The target was a bacterial response regulator, possibly a single domain of the full protein.

Target sequence: MNERFIMYQVMIVDDEEYILKALKRTINTYTDWDVETYQSPHEALRRARTTVFDAVITDYMMPEMNGLELLQELRELQPDTIRIVLTGVIDIETVMSAINKAGAFRFIPKPWDDEQLLDNIREGLKFRDILLENRMLAETVREQQEALRSMGYEG

Starting minibinder sequence: MSELYKKLDQKTEKRYYEVLKKYGDVTDEEILRLFNANPEIYSYFKVSVRIFGRRYEKAKGDKEKQKKLIEKLNKTLKFLLRMIEKLEKQ

In silico complex, binder last:
């Protein structure tokens, strides 16, 4: 019996349609995630203004706007979205630039192994959920402390 | 109201709506406010529902733990709605 829930929202951006179809097929075969694919980084950004994605996977080398530029824009719009780069370019400067400038969580080489791809995305999504829950809990504690101060209680 | 359900265009949002209708002490208007919240609050909302769902399923057969999980979900929903309300007053 399959009791999987469709609970994560994932965006994939790559100017090559066959890459998008391959990734969507792999993810749909093994997960219950809600996956949206975009060939245009500009259309991806427009969509990110109307809904929140839990993870974004983008190619690095794309015409007009590369993946680093896309992730930098997404970082401003949705700072908590896990940002992953899928790239055929594997050099240390590219990897460090993606991490330092765009806050990329991981990069995944092309061609990819399906199991490793899914494990990297799953790890990012779980890590994100833990961080967000912890941050939200800290904010509830701050609210409680502020309420006590306004009533004259000091801890 | 089924009208809000029809306006949802993502399977994930429909699933969140179903969870809130079954376990949440929130109106359709409050659910809409959560869906339309800024990205940070919307992310908190999504995480809260996902963690609730996983823990509730894991607690199958433990009614007391499931009751406490529902209570925690609803305290979190109230907190998120207060955050939204404070931002609207600014």
């Amino acid at each position: 019996m399959n009791e999987r829930f469709i609970m994560y929202q994932v965006m994939i951006v790559d100017d090559e349609e066959y890459i998008l179809k391959a990734l969507k097929r792999t993810i749909n075969t093994y997960t219950d995630w809600d996956v949206e694919t975009y060939q245009s980084p500009h259309e991806a950004l427009r969509r990110a203004r109307t809904t929140v994605f839990d993870a974004v996977i983008t190619d690095y080398m794309m015409p007009e706007m590369n993946g680093l530029e896309l992730l930098q824009e997404l970082r401003e719009l949705q700072p908590d979205t896990i940002r992953i780069v899928l790239t055929g370019v594997i050099d240390i400067e590219t990897v460090m630039s993606a991490i330092n400038k765009a806050g990329a969580f991981r990069f995944i080489p092309k061609p990819w192994d399906d199991e490793q791809l899914l494990d990297n995305i799953r790890e990012g999504l779980k890590f994100r959920d833990i961080l967000l829950e912890n941050r939200m809990l800290a904010e509830t504690v701050r609210e409680q402390q502020e309420a006590l101060r306004s009533m004259g209680y000091e801890g | 109201m089924s009208e809000l359900y029809k306006k949802l265009d993502q399977k994930t949002e429909k699933r969140y709506y179903e969870v809130l209708k079954k376990y949440g002490d929130v109106t359709d208007e409050e659910i809409l406010r959560l869906f339309n919240a800024n990205p940070e609050i919307y992310s908190y909302f999504k995480v809260s529902v996902r963690i609730f769902g996983r823990r509730y399923e894991k607690a199958k057969g433990d009614k007391e733990k499931q009751k406490k999980l529902i209570e925690k979900l609803n305290k979190t929903l109230k907190f998120l709605l207060r955050m939204i309300e404070k931002l609207e007053k600014q």

Every structure and effect described here was predicted, and none rests on a binding measurement.

## Variant 1

R15->Q + Y16->R was predicted to weaken binding. Both helical binder residues had rested against target M7, with Y16 also hydrogen-bonding to its backbone. Q15 reached the backbone of target R4 and I6 instead, while R16 only grazed target Q9. Leaving the hydrophobic methionine less covered probably outweighed the new hydrogen bonds.

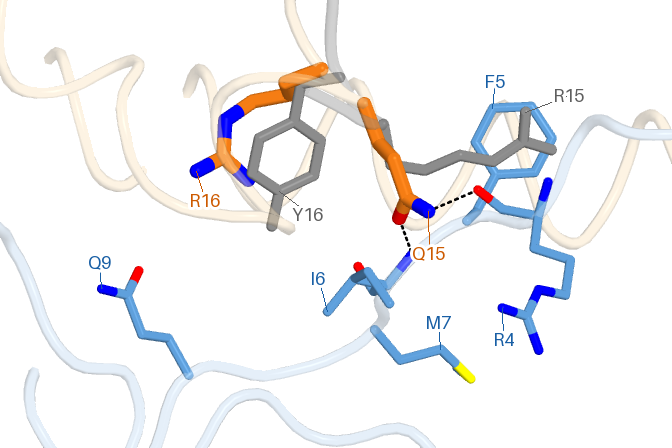
R15->Q + Y16->R near target R4, I6, M7 and Q9, with old side chains gray, new ones orange and target residues blue. Here and below, any dashes link polar atoms that lie close in one sampled model; the description keeps to bonds found in a majority of the models.

## Variant 2

Y16->F + Y42->Q + V47->F + R50->I weakened predicted binding greatly, leaving no reliable placement on the target. Binder R50 had formed salt bridges with target D54 and D129 and a hydrogen bond to the M7 backbone, which isoleucine's side chain cannot supply. Phenylalanine may also have crowded the spot beside target L132, but neither edit was tested alone.

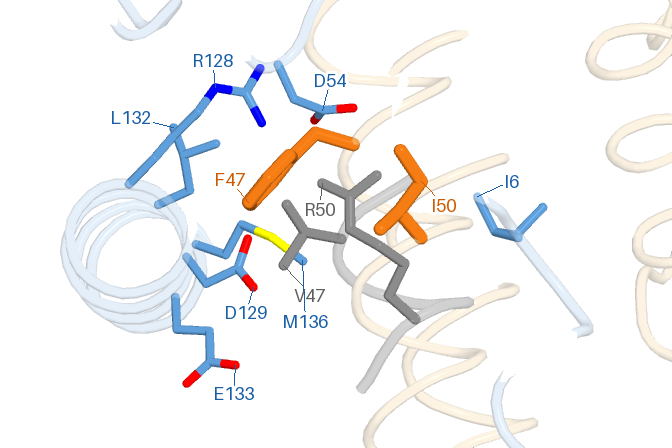
V47->F + R50->I beside target D54, D129, L132 and E133.

## Variant 3

With K46->A + V47->A + S48->N + K86->E, predicted binding fell sharply and the pose became uncertain. Alanine removed the group with which binder K46 had engaged target Q9, V52 and D54. Binder K86 had paired with target E143, so reversing its charge may have turned attraction into repulsion.

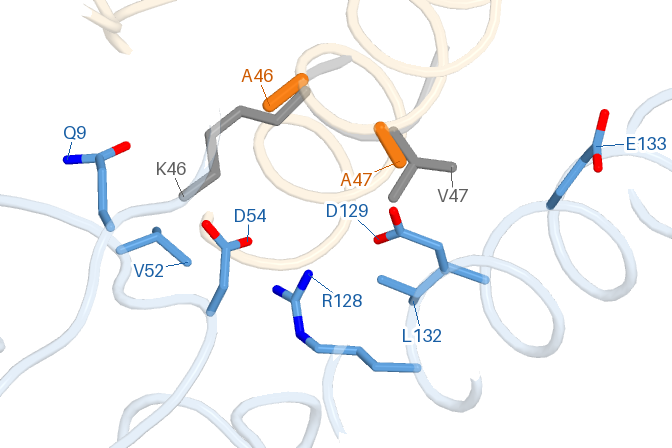
K46->A + V47->A, overlaid on the earlier pose, near target Q9, D54 and L132.

## Variant 4

Binding was predicted to weaken with R50->Q + F79->W. Binder Q50 stayed against target Y8 and hydrogen-bonded to R128, but lost the links to D54, D129 and the M7 backbone. Binder W79 gained a hydrogen bond to target E143. Losing a positive charge between acidic residues seemed the likelier cost.

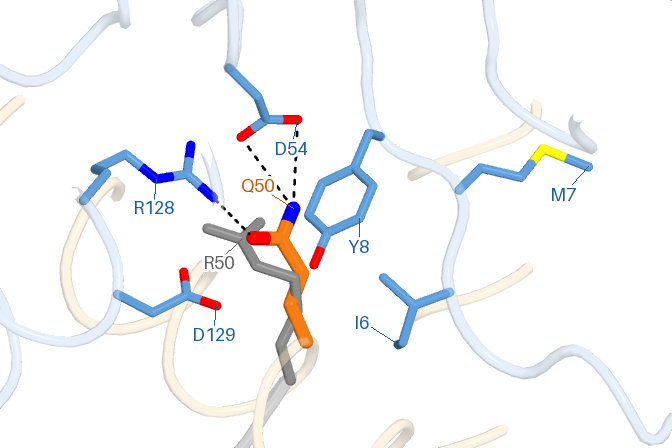
R50->Q among target M7, Y8, D54, R128 and D129.

## Variant 5

Y42->Q + S43->N + F79->W was predicted to strengthen binding and became the current lead. Like phenylalanine, binder W79 covered target M136, E139 and T140 along a helix, but its ring NH could also hydrogen-bond to E143. Binder Q42 kept contact with target V52, while N43 gave up serine's hydrogen bond to target R128 and K46 lost its polar contacts. Tryptophan was a plausible, though unisolated, source of the gain.

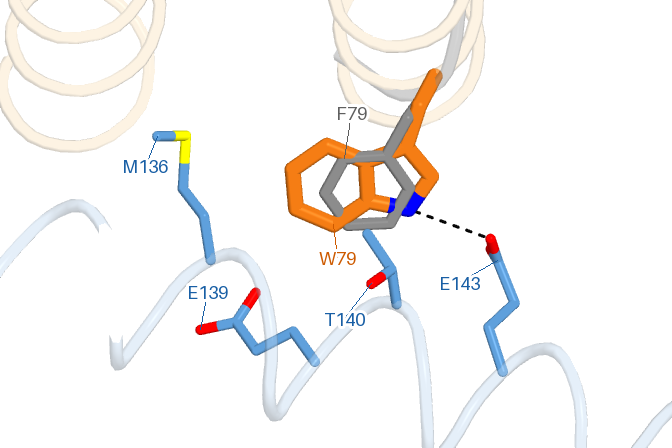
F79->W against target M136, E139, T140 and E143.

## Variant 6

Q10->E + P39->A caused a large predicted loss of binding, with no trustworthy pose. Binder Q10, in a loop, had hydrogen-bonded to target E36, which a glutamate could repel. Binder P39 had touched target V52, and alanine offered less surface and less backbone rigidity. The two effects could not be separated.

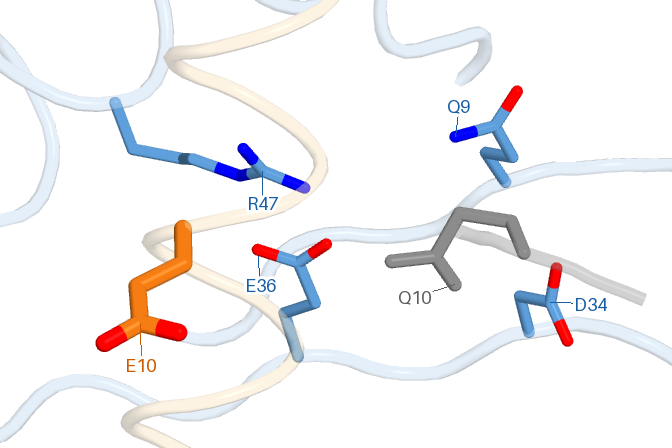
Q10->E, overlaid on the earlier pose, near target Q9, D34, E36 and R47.

## Variant 7

D9->K + V47->A strengthened predicted binding, and both edits were carried forward. Binder position 9 had no lasting target contact before or after, and A47 touched target D129 and L132 as valine had. Nearby, binder I51 gained contact with target D129 and binder K72 paired with target E133. The smaller side chain may have let the helices settle together, or the added positive charge may have suited the acidic surface.

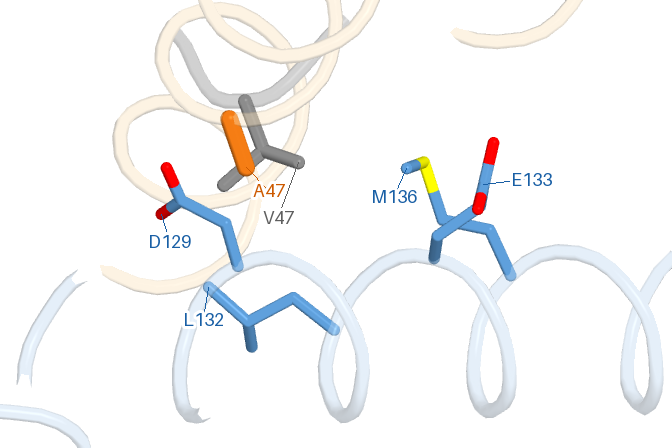
V47->A facing target D129, L132, E133 and M136.

## Variant 8

Against this new lead, E57->F + W79->L was predicted to weaken binding. Binder F57 met target N2 and F5 just as glutamate had. Binder L79 only brushed the patch around target M136 and lost the hydrogen bond to E143, suggesting that leucine was too small for this surface.

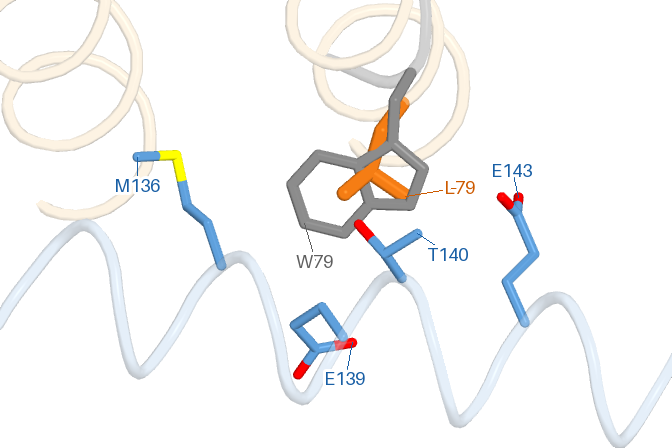
W79->L opposite target M136, E139, T140 and E143.

## Variant 9

Predicted binding weakened markedly with K11->R + A47->I + E57->W. Binder R11 kept the backbone-mediated hydrogen bonds to target W33 and D34 and added a salt bridge to D34. Binder I47 retained alanine's partners, while W57 lost touch with target F5. These modest changes did not explain so large a drop.

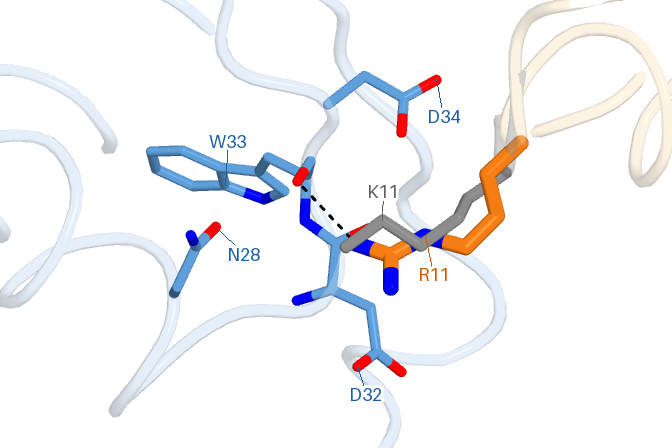
K11->R beside target D32, W33 and D34.

## Variant 10

R15->L + Y16->L + E57->N + K72->Q was predicted to weaken binding severely. Binder L15 lay against target R4, F5 and M7 but lost arginine's salt bridge to D32, and L16 no longer held M7. Binder N57 hydrogen-bonded to the target E3 backbone, while Q72 let go of target E133. The lost charge pairs and aromatic contact may all have contributed.

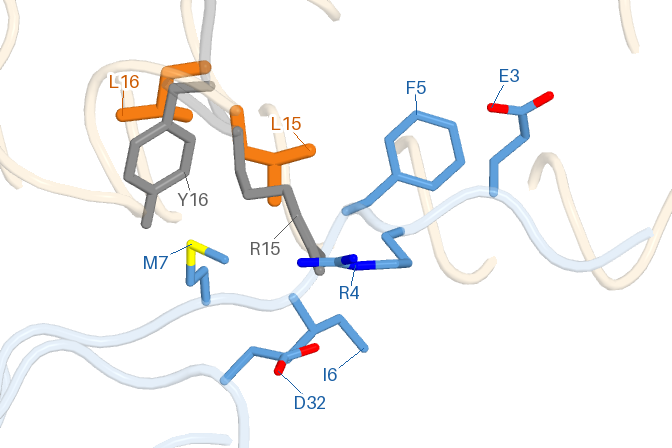
R15->L + Y16->L near target R4, F5, M7 and D32.

## Variant 11

Q10->E + E40->R + E57->K reduced predicted binding strength. Binder E10 traded hydrogen bonds with target Q9 and E36 for a salt bridge to target R47, while sitting near acidic D34 and E36. Binder position 40 switched partners from target R135 to E139. Binder K57 lost contact with target N2 and F5, a possible cost that the new pairings did not offset.

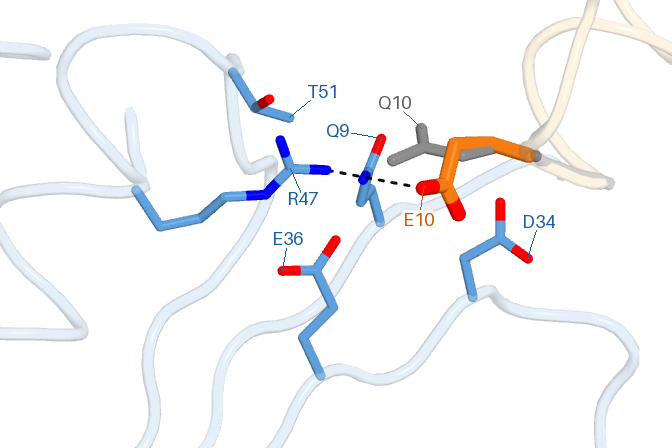
Q10->E among target Q9, D34, E36 and R47.

## Variant 12

For R15->P + R50->S + I51->V + R55->Q, predicted binding was far weaker and no dependable pose emerged. The edits removed the binder arginines that had paired with target D32, D54, D129 and E133. Proline, which lacks a backbone NH, may also have disturbed the helix facing target M7.

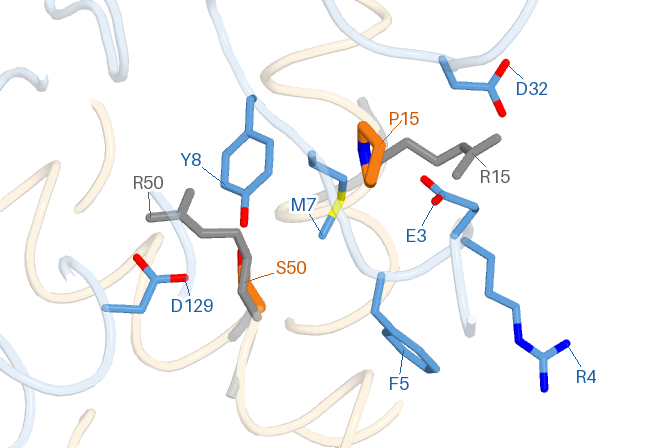
R50->S + R15->P, overlaid on the earlier pose, near target M7, Y8, D32 and D129.

## Variant 13

Q10->E + E57->K + W79->I was predicted to weaken binding substantially. Binder E10 and K57 formed salt bridges with target R47 and E3, respectively. However, binder I79 lost the contact with target E139 and the hydrogen bond to E143, and binder K11 came away from target W33 and D34. New charge pairs apparently could not replace those interactions.

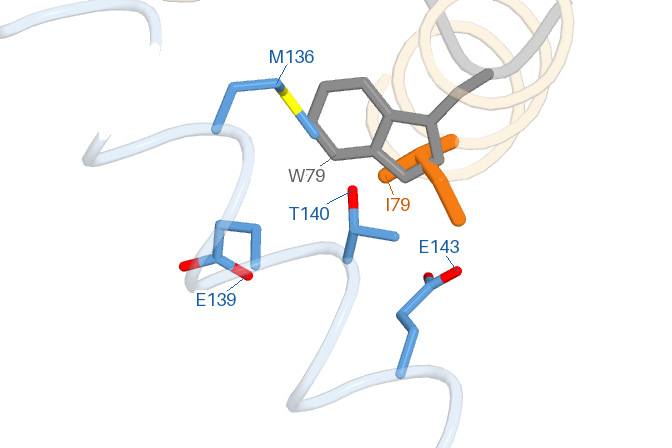
W79->I opposite target M136, E139, T140 and E143.

## Variant 14

A steep fall in predicted binding followed A47->S + S48->E + R50->Q + R55->E, and the binder could not be placed with confidence. Its salt bridges from R50 and R55 were no longer possible, and the new glutamates added negative charge to the helix facing target D129 and E133. Repulsion was a likely contributor.

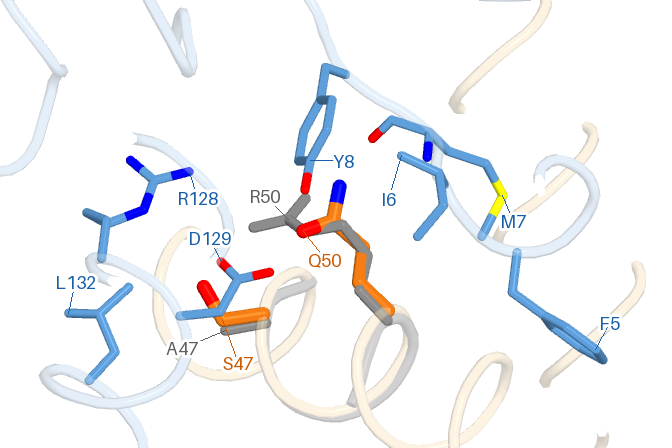
R50->Q + A47->S, overlaid on the earlier pose, near target M7, Y8, D129 and L132.

## Variant 15

Q10->E + Y16->F + E40->K + G53->L was predicted to strengthen binding and replaced the current lead. Binder G53 had scarcely reached target F5, whereas L53 brought a hydrophobic side chain against target M1 and M7. Binder F16 kept contact with that M7 without tyrosine's hydrogen bond. Binder K40 paired with target E139 instead of R135, and binder Y44 gained a hydrogen bond to E139. Binder E10 remained near target D34 and E36, so its charge was tolerable here. Better burial of M7 was a reasonable explanation, although no edit was isolated.

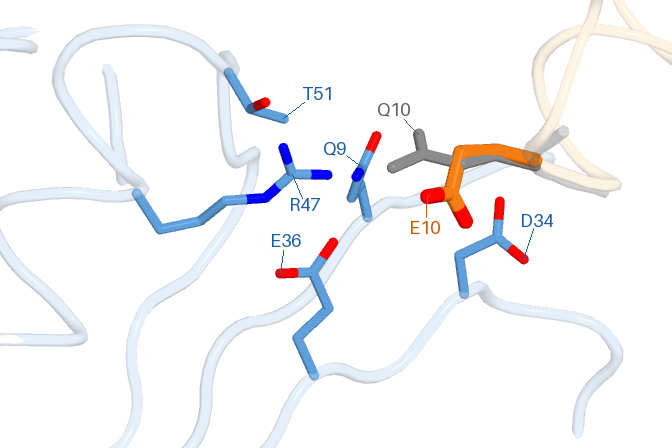
Q10->E beside target Q9, D34, E36 and R47.

## What the predictions favored

Variant 15 was the best design overall, with a confidently modelled interface and far stronger predicted binding than the start. It carried D9->K + Q10->E + Y16->F + E40->K + Y42->Q + S43->N + V47->A + G53->L + F79->W.

Final sequence: MSELYKKLKEKTEKRFYEVLKKYGDVTDEEILRLFNANPKIQNYFKASVRIFLRRYEKAKGDKEKQKKLIEKLNKTLKWLLRMIEKLEKQ

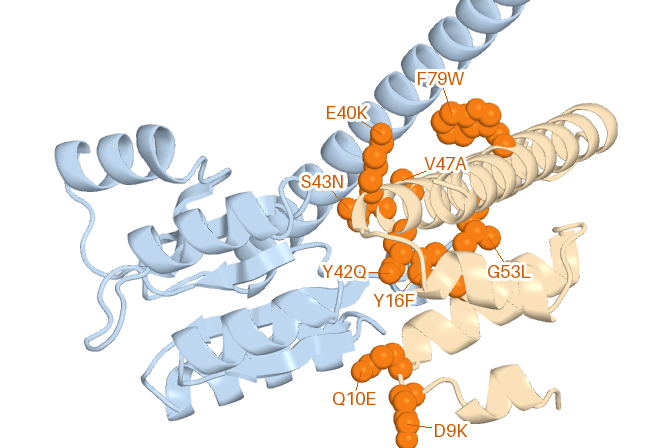
The final complex, with the target pale blue, the binder pale orange and side chains that differ from the start as orange spheres.

The predictions favored positive binder residues facing the target's acidic groups: R50 at D54 and D129, R54 at D129, R55 and K72 at E133, and R82 and K86 at E143. Every variant replacing binder R50 fared worse, though always with other edits present.

They also favored hydrophobic cover for the target's methionines, with binder F16 and L53 at M7, and the hydrogen-bonding aromatics Y44 and W79 at M136. A small side chain sufficed at binder position 47. At the edges, binder K11 and T12 hydrogen-bonded to target D34, and binder P39 rested on target V52.

The changes to avoid, judging from combined edits, were neutralizing or reversing the positive charges facing target D129 and E133, and replacing the aromatics at binder positions 16 and 79 with nonaromatic residues. No variant replacing binder E57 improved predicted binding, and an added salt bridge was no guarantee of a gain.